Editing a minibinder against an Hsp90 activator homologue from Microbacteriaceae

A phenylalanine in a surface loop marked this site, which also held a tryptophan on a strand and several acidic side chains. The target was the Activator of Hsp90 ATPase homologue 1/2-like C-terminal domain-containing protein from Microbacteriaceae, possibly a single domain of it, and the binder was a 92-residue minibinder. All structures and effects described here came from a prediction model and may not reflect real binding.

Target sequence: MSDVATTHIATASLTVNAGPDQVWRALTDPDLVKDYFFGTTVTSDWQVGSTVTYAGEWDGQPYEDRGVVVEADPPLLLITTFFSPASGKADVPENHQRVTYRIQPIDGGCRVSVEQDNNDSEDAAERSSSSWMTILEGLATVAPSA

Starting binder sequence: QKKYSPRERPKEFVKFQKRLQKEFRKELEEEGGDPEDLGDLSEDELLEMLEKIFEKLFEKLYDPDDKDLKKFFKRRAKAFFPSLIFRWRASQ

Backbone model:
């Protein structure tokens, strides 16, 4: 049962012309996140064990996805859980996803990567990978000014 | 006609996608009249509807010959469409 949770993993990575601290700010600053994450408002103090919420609106109606900070090693590593009440699944650990952001300094910038596990299928993981690539491309446009 | 630099496009897409959400709801109301009738639409039918709405709305608000902006918006809209459908269905 637990092994199924890690079988279908979405991944994306991108080289960004920004320093690691700038990328960290782009991941954690609500004003920056809102610009590249489709208008999402992220709220967290980014302490291990704290809640992270992702708030948005669909046609004026608010929704909120949520998670817990599992690890935070600024500016290199951020791991959270993720759960959307809209999924219709019970809010129990078996239905949570783990999202891992890695920031690797390189010559001239950073390599930024994201992994999101516990997708329902390989097709779902692939669609999620495409969405993450689009999100990272947006991050790459805002991070150099962060 | 205004041009948007690559740096400006993500924030402008946020404005656009909010308009897209409103137009999607309007089209659904016009098609069915009754929300329960709209639950019968397949995901493929909803995606085709979103594609049509995207084209019409982009042409209304932006320079239709700004191919870079349109490509940027279309790629993001397509990545966002499943979430729009998911949230609409969850709200029924």
């Amino acid at each position: 049962m637990s092994d199924v949770a890690t079988t279908h993993i979405a991944t994306a990575s991108l080289t960004v012309n920004a320093g690691p601290d700038q990328v960290w700010r782009a991941l954690t600053d609500p004003d920056l996140v809102k610009d590249y994450f489709f208008g999402t408002t992220v709220t967290s103090d980014w302490q291990v064990g704290s809640t992270v919420t992702y708030a948005g609106e669909w046609d004026g109606q608010p929704y909120e996805d949520r998670g817990v900070v599992v690890e935070a090693d600024p500016p290199l590593l951020l791991i959270t859980t993720f759960f959307s009440p809209a999924s219709g699944k019970a809010d129990v650990p078996e239905n949570h996803q783990r999202v891992t952001y890695r920031i690797q300094p390189i010559d001239g910038g950073c390599r930024v990567s994201v992994e999101q596990d516990n997708n329902d299928s390989e097709d779902a993981a692939e669609r999620s990978s495409s969405s993450w690539m689009t999100i990272l491309e947006g991050l790459a446009t805002v991070a150099p000014s962060a | 006609q205004k041009k948007y630099s690559p740096r400006e496009r993500p924030k402008e897409f946020v404005k656009f996608q909010k308009r897209l959400q409103k137009e999607f709801r309007k089209e659904l109301e016009e098609e069915g009249g009754d929300p329960e009738d709209l639950g019968d639409l397949s995901e493929d039918e909803l995606l085709e509807m979103l594609e049509k709405i995207f084209e019409k709305l982009f042409e209304k608000l932006y320079d239709p010959d700004d191919k870079d902006l349109k490509k940027f918006f279309k790629r993001r809209a397509k990545a966002f469409f499943p979430s729009l459908i998911f949230r609409w269905r969850a709200s029924q």

The binder met the target with its first and third helices, which lay against the target's phenylalanine, F38, and tryptophan, W58. Each candidate was made from the working design, meaning the best so far, and compared with it. All edits were in the binder.

The first candidate was Q17L, in the first helix, where the glutamine hydrogen-bonded to the backbone of the target's F38. The resulting binder was predicted to be much looser than the starting design. The model could not place it on the target with confidence. Leucine has no side-chain group that can hydrogen-bond, so the loss of that backbone link was the likely cause.

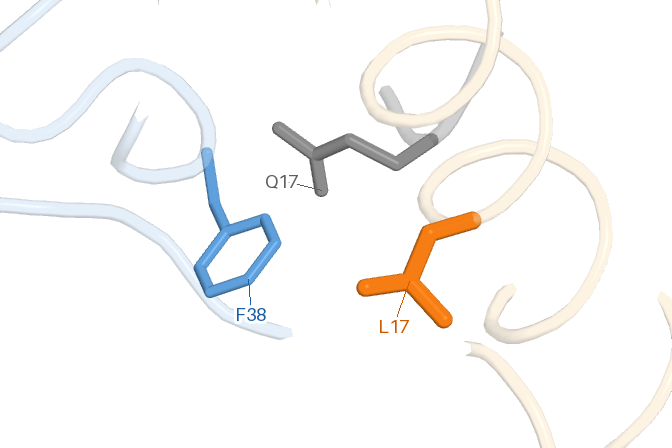
Q17L beside the target's F38, with the old side chain in gray, the new one in orange and target residues in blue. The close-ups each come from a single predicted structure, whose polar contacts are dashed; the text follows the consensus of the predictions, so the two can differ.

Next came P6K/S83M. P6, in the first helix, only grazed the target's T141, and S83, in the third, made no steady contact. The pair greatly improved predicted affinity and became the working design. K6 still only grazed T141, whereas M83 packed against the target's F38. The binder's Q17 also gained packing on F38 and its R75 on the target's E137, while A79 lost a backbone hydrogen bond to the target's S131. A flexible, nonpolar methionine plausibly helped enclose the phenyl ring, but neither edit was tested alone, so the gain belonged to the pair.

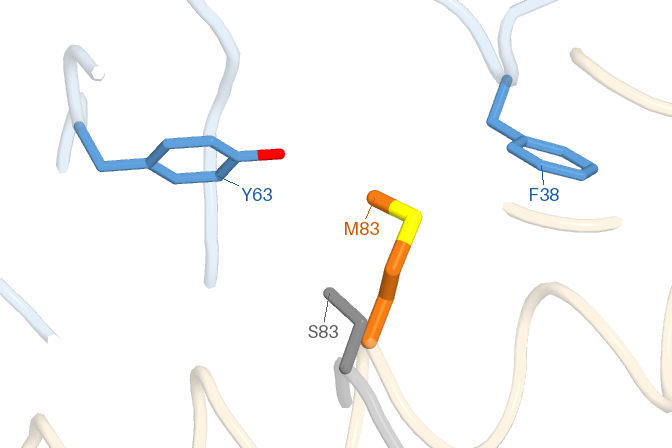
S83M with the target's F38 and Y63.

Q21K changed a first-helix glutamine that lay on the target's W58 and hydrogen-bonded to the backbone of D59. Given this edit, the model expected greatly diminished binding. The lysine kept the W58 contact but bonded to the backbone of the target's E57 instead, and the binder's V14 lost its packing on F38. Moving the bond to a different partner may have shifted the helix.

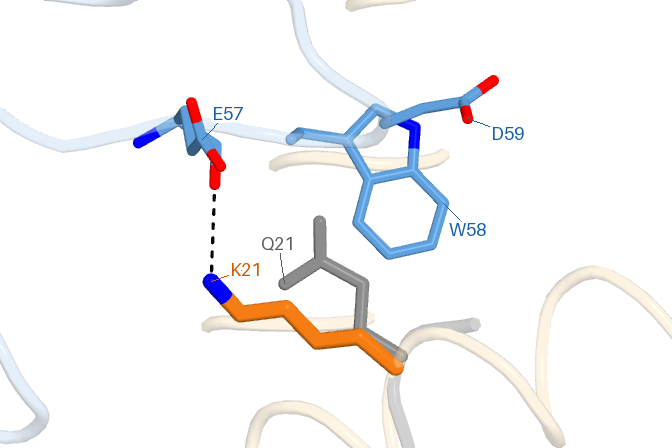
Q21K with the target's E57, W58 and D59.

P10A replaced a first-helix proline that brushed the target's D35, Y36 and T141. This candidate was a far looser binder in the prediction. A10 packed on D35 and the binder's R76 on Y36, but V14 and Q17 both lost their packing on the target's F38. Proline restricts the backbone, so it may have mattered by positioning the helix, despite touching so little itself.

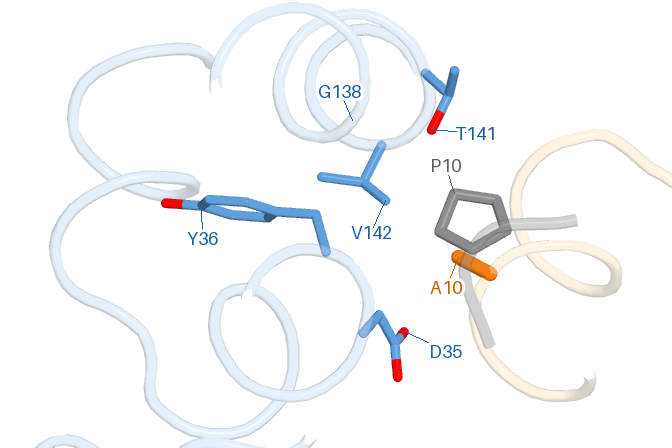
P10A with the target's D35, Y36, G138, T141 and V142.

Q17M returned to the glutamine that now both packed on the target's F38 and bonded to its backbone. The edit sharply weakened predicted affinity, and no reliable bound arrangement emerged. Methionine has roughly glutamine's reach but lacks its amide. As with leucine, nonpolar bulk apparently could not replace the hydrogen bond.

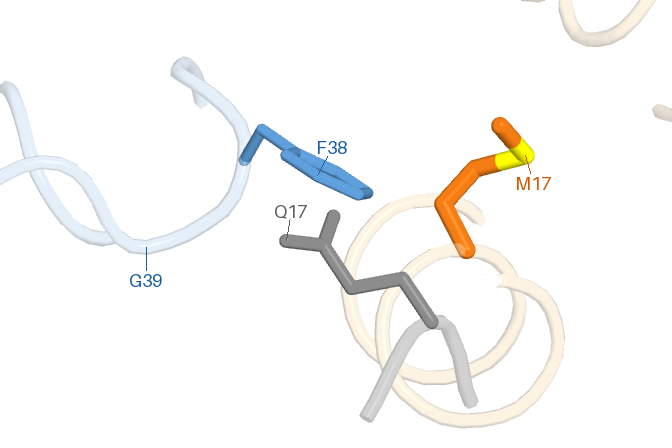
Q17M with the target's F38 and G39.

F24V altered a first-helix phenylalanine that rested on the target's W58. With this edit, binding was expected to diminish. Valine scarcely reached the tryptophan, although the binder's A79 regained its backbone bond to the target's S131. The short, branched side chain probably left bare some of the indole surface that the ring had covered.

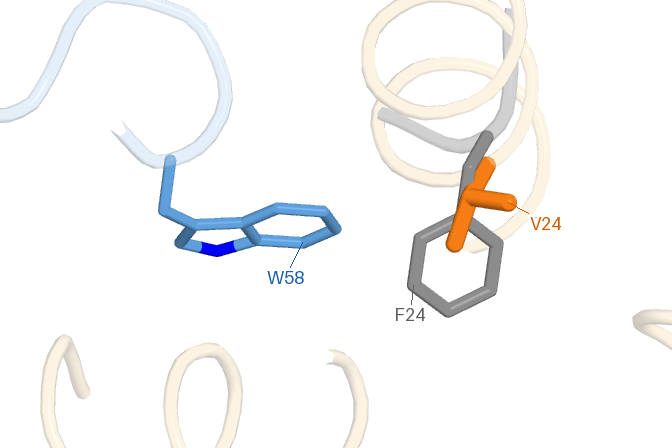
F24V with the target's W58.

Q17E put an acid in place of the glutamine that packed on and bonded to the target's F38. The result was modelled as a much looser binder, with no dependable position on the target. Glutamate has nearly the same shape as glutamine, but when charged it cannot donate a hydrogen bond. Together with leucine and methionine, it suggested that the position needed a donor, presumably for the backbone carbonyl of F38.

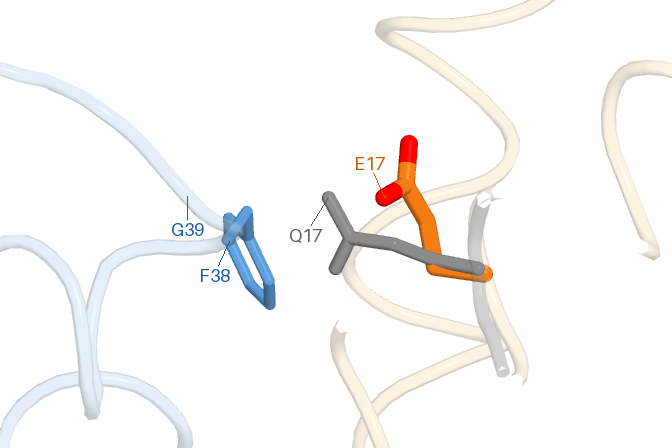
Q17E with the target's F38 and G39.

V14E/R87H edited both helices. V14 packed on the target's F38 and G39, while R87 lay against W58 and Y63 and formed a salt bridge with D65. The pair lowered predicted affinity greatly, leaving the binder's placement uncertain. Glutamate brought charge to a nonpolar contact, and histidine is shorter than arginine and mostly neutral. Either or both could have been responsible.

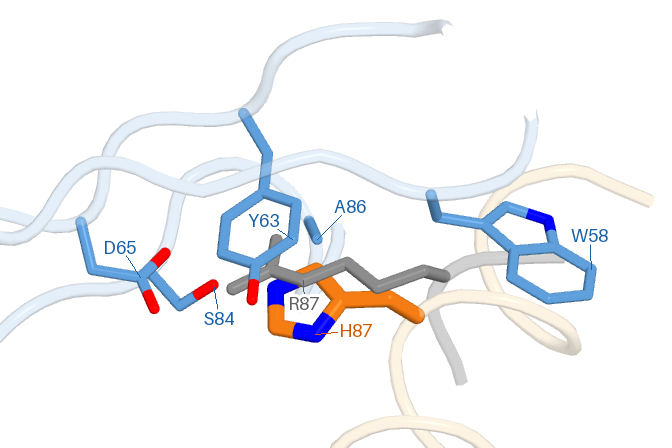
R87H with the target's W58, Y63, D65, S84 and A86.

R7L changed a first-helix arginine that, in the working design, only skimmed the target's L32, T141 and V142. Given leucine there, the model expected weaker binding. L7 lightly touched the target's T141 and S145. The binder's P10 gained packing on D35, its K11 a salt bridge with D35 and its R76 packing on Y36, but V14 came off F38. The leucine's own contacts did not explain the result, though the loss at F38 may have contributed.

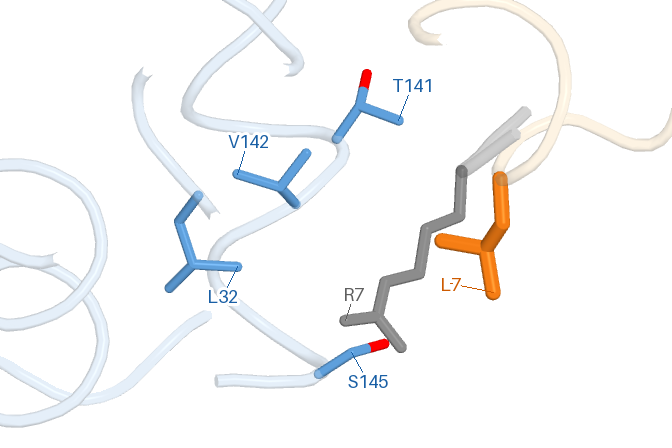
R7L with the target's L32, T141, V142 and S145.

A79V/R87M made two edits in the third helix. A79 sat against the target's F38, S131 and T134, and R87 contacted W58, Y63 and D65. The candidate was predicted to bind far more loosely, and the model settled on no convincing complex. Valine may have crowded the space that alanine fitted, and methionine could not form the salt bridge, but the two effects could not be separated.

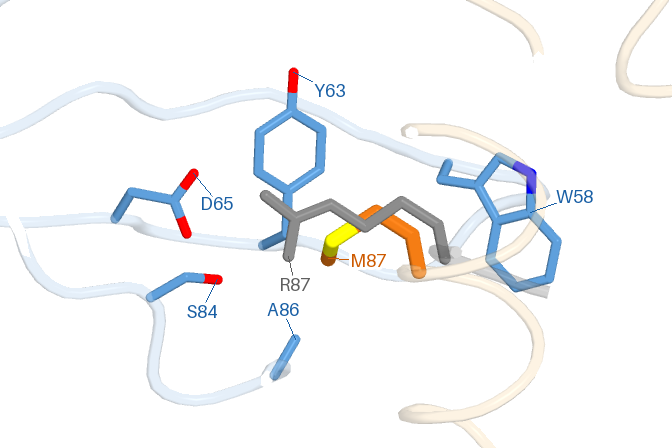
R87M with the target's W58, Y63, D65, S84 and A86.

R25Y replaced the first-helix arginine that packed on the target's D59 and formed a salt bridge with it. This edit weakened computed affinity. Tyrosine kept the packing but lost the charge pairing, the likeliest reason for the decline. Elsewhere, the binder's R76 gained contact with the target's Y36, and its F80 met W58 while its W88 left that ring.

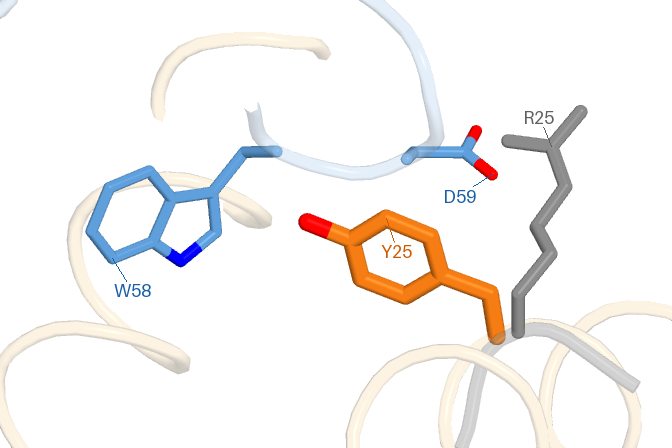
R25Y with the target's W58 and D59.

L84A shortened a third-helix leucine that packed on the target's W58. The model expected improved binding, and this candidate became the working design. Alanine still packed on W58, and no other contacts changed, so the reason was not evident from them. Perhaps a methyl group fitted against the indole with less crowding, and alanine also favors a helix.

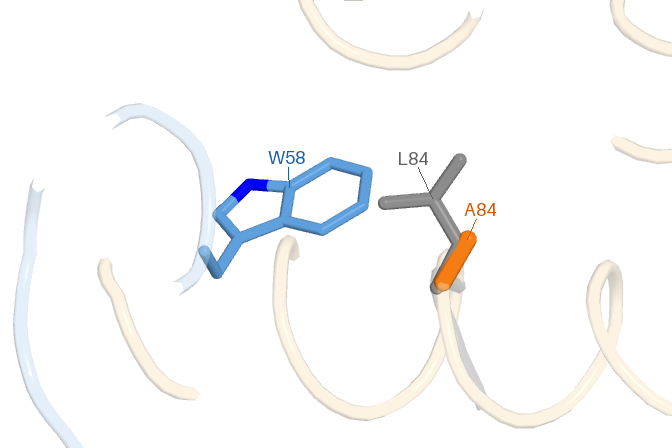
L84A with the target's W58.

A84K then lengthened that alanine, whose contact was the target's W58. The resulting binder was much looser by prediction. Lysine packed on both W58 and the target's Y63 and hydrogen-bonded to Y63, yet the binder's A79 lost its packing on F38. With alanine ahead of both leucine and lysine, the position seemed to have little room, and a long side chain may have gained contacts by displacing the helix.

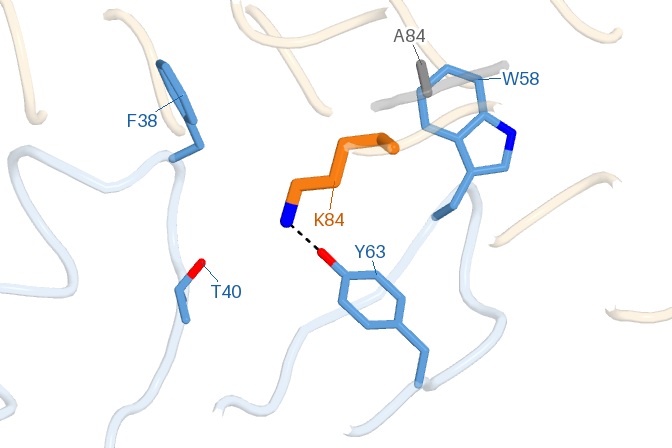
A84K with the target's F38, T40, W58 and Y63.

R87I, on its own, replaced the arginine that lay on the target's W58 and Y63 and paired with D65. Predicted affinity fell steeply, and the binder could not be confidently positioned. This isolated a cost of losing R87, which the paired histidine and methionine edits had only hinted at. Arginine probably suited the spot because it can lie along aromatic rings while carrying a positive charge to an aspartate.

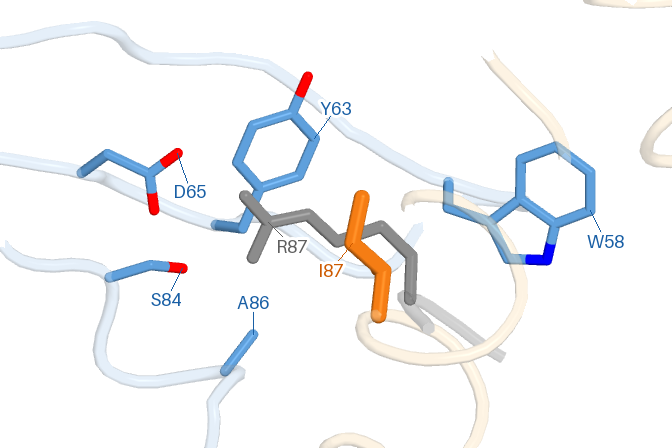
R87I with the target's W58, Y63, D65, S84 and A86.

F80Q changed a third-helix phenylalanine that packed on the target's F38. Given glutamine, the model expected far weaker binding. Q80 still touched F38, but the binder's A79 and M83 both lost their packing on it. The aromatic ring had probably supported the whole nonpolar cluster, which a flexible polar side chain could not do.

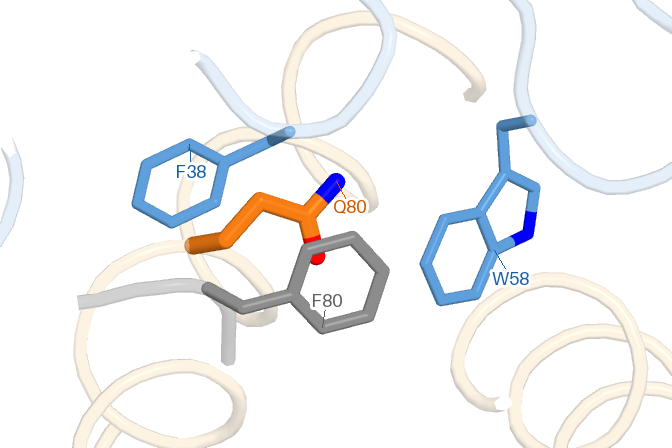
F80Q with the target's F38 and W58.

F80Y added a hydroxyl to the same ring, the one resting on the target's F38. This candidate was predicted to be a tighter binder and became the working design. Y80 kept the F38 packing, consistent with a preference for an aromatic residue. No hydrogen bond to the target appeared for the hydroxyl, so the contacts left the gain unexplained.

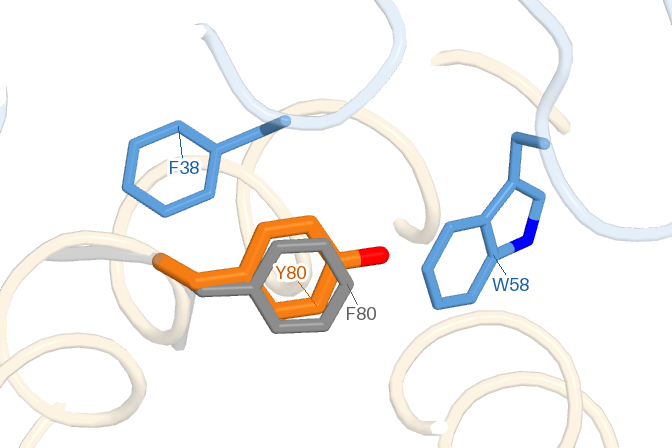
F80Y with the target's F38 and W58.

The best design overall thus carried P6K/F80Y/S83M/L84A. It had a confidently modelled interface and was predicted to bind much more tightly than the start.

Final binder sequence: QKKYSKRERPKEFVKFQKRLQKEFRKELEEEGGDPEDLGDLSEDELLEMLEKIFEKLFEKLYDPDDKDLKKFFKRRAKAYFPMAIFRWRASQ

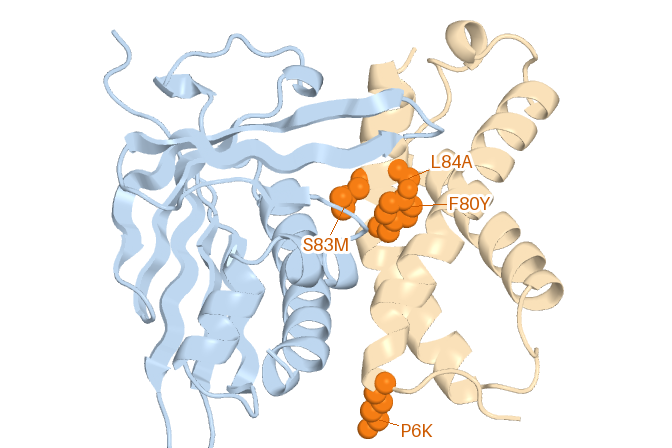
The final complex, with the target in pale blue, the binder in pale orange and side chains differing from the start as orange spheres.

The predictions favored a binder that enclosed the target's F38 with nonpolar side chains: F13, V14, A79, an aromatic residue at 80 (tyrosine over phenylalanine) and M83, which was introduced only alongside K6. They also favored glutamine at 17 to bond to that loop's backbone, and proline at 10. Around the target's W58, they favored glutamine at 21, phenylalanine at 24 and a small residue at 84, with arginines at 25 and 87 pairing with the target's D59 and D65. Arginine was also preferred to leucine at 7. The binder's R75, R76, F86, W88 and A90 added contacts but were never varied.

The changes to avoid, by these predictions, were removing the amide at 17, giving up the arginine salt bridges, replacing the rings at 24 or 80 with smaller side chains, and adding bulk at 84. New contacts elsewhere did not make up for lost packing on the target's F38.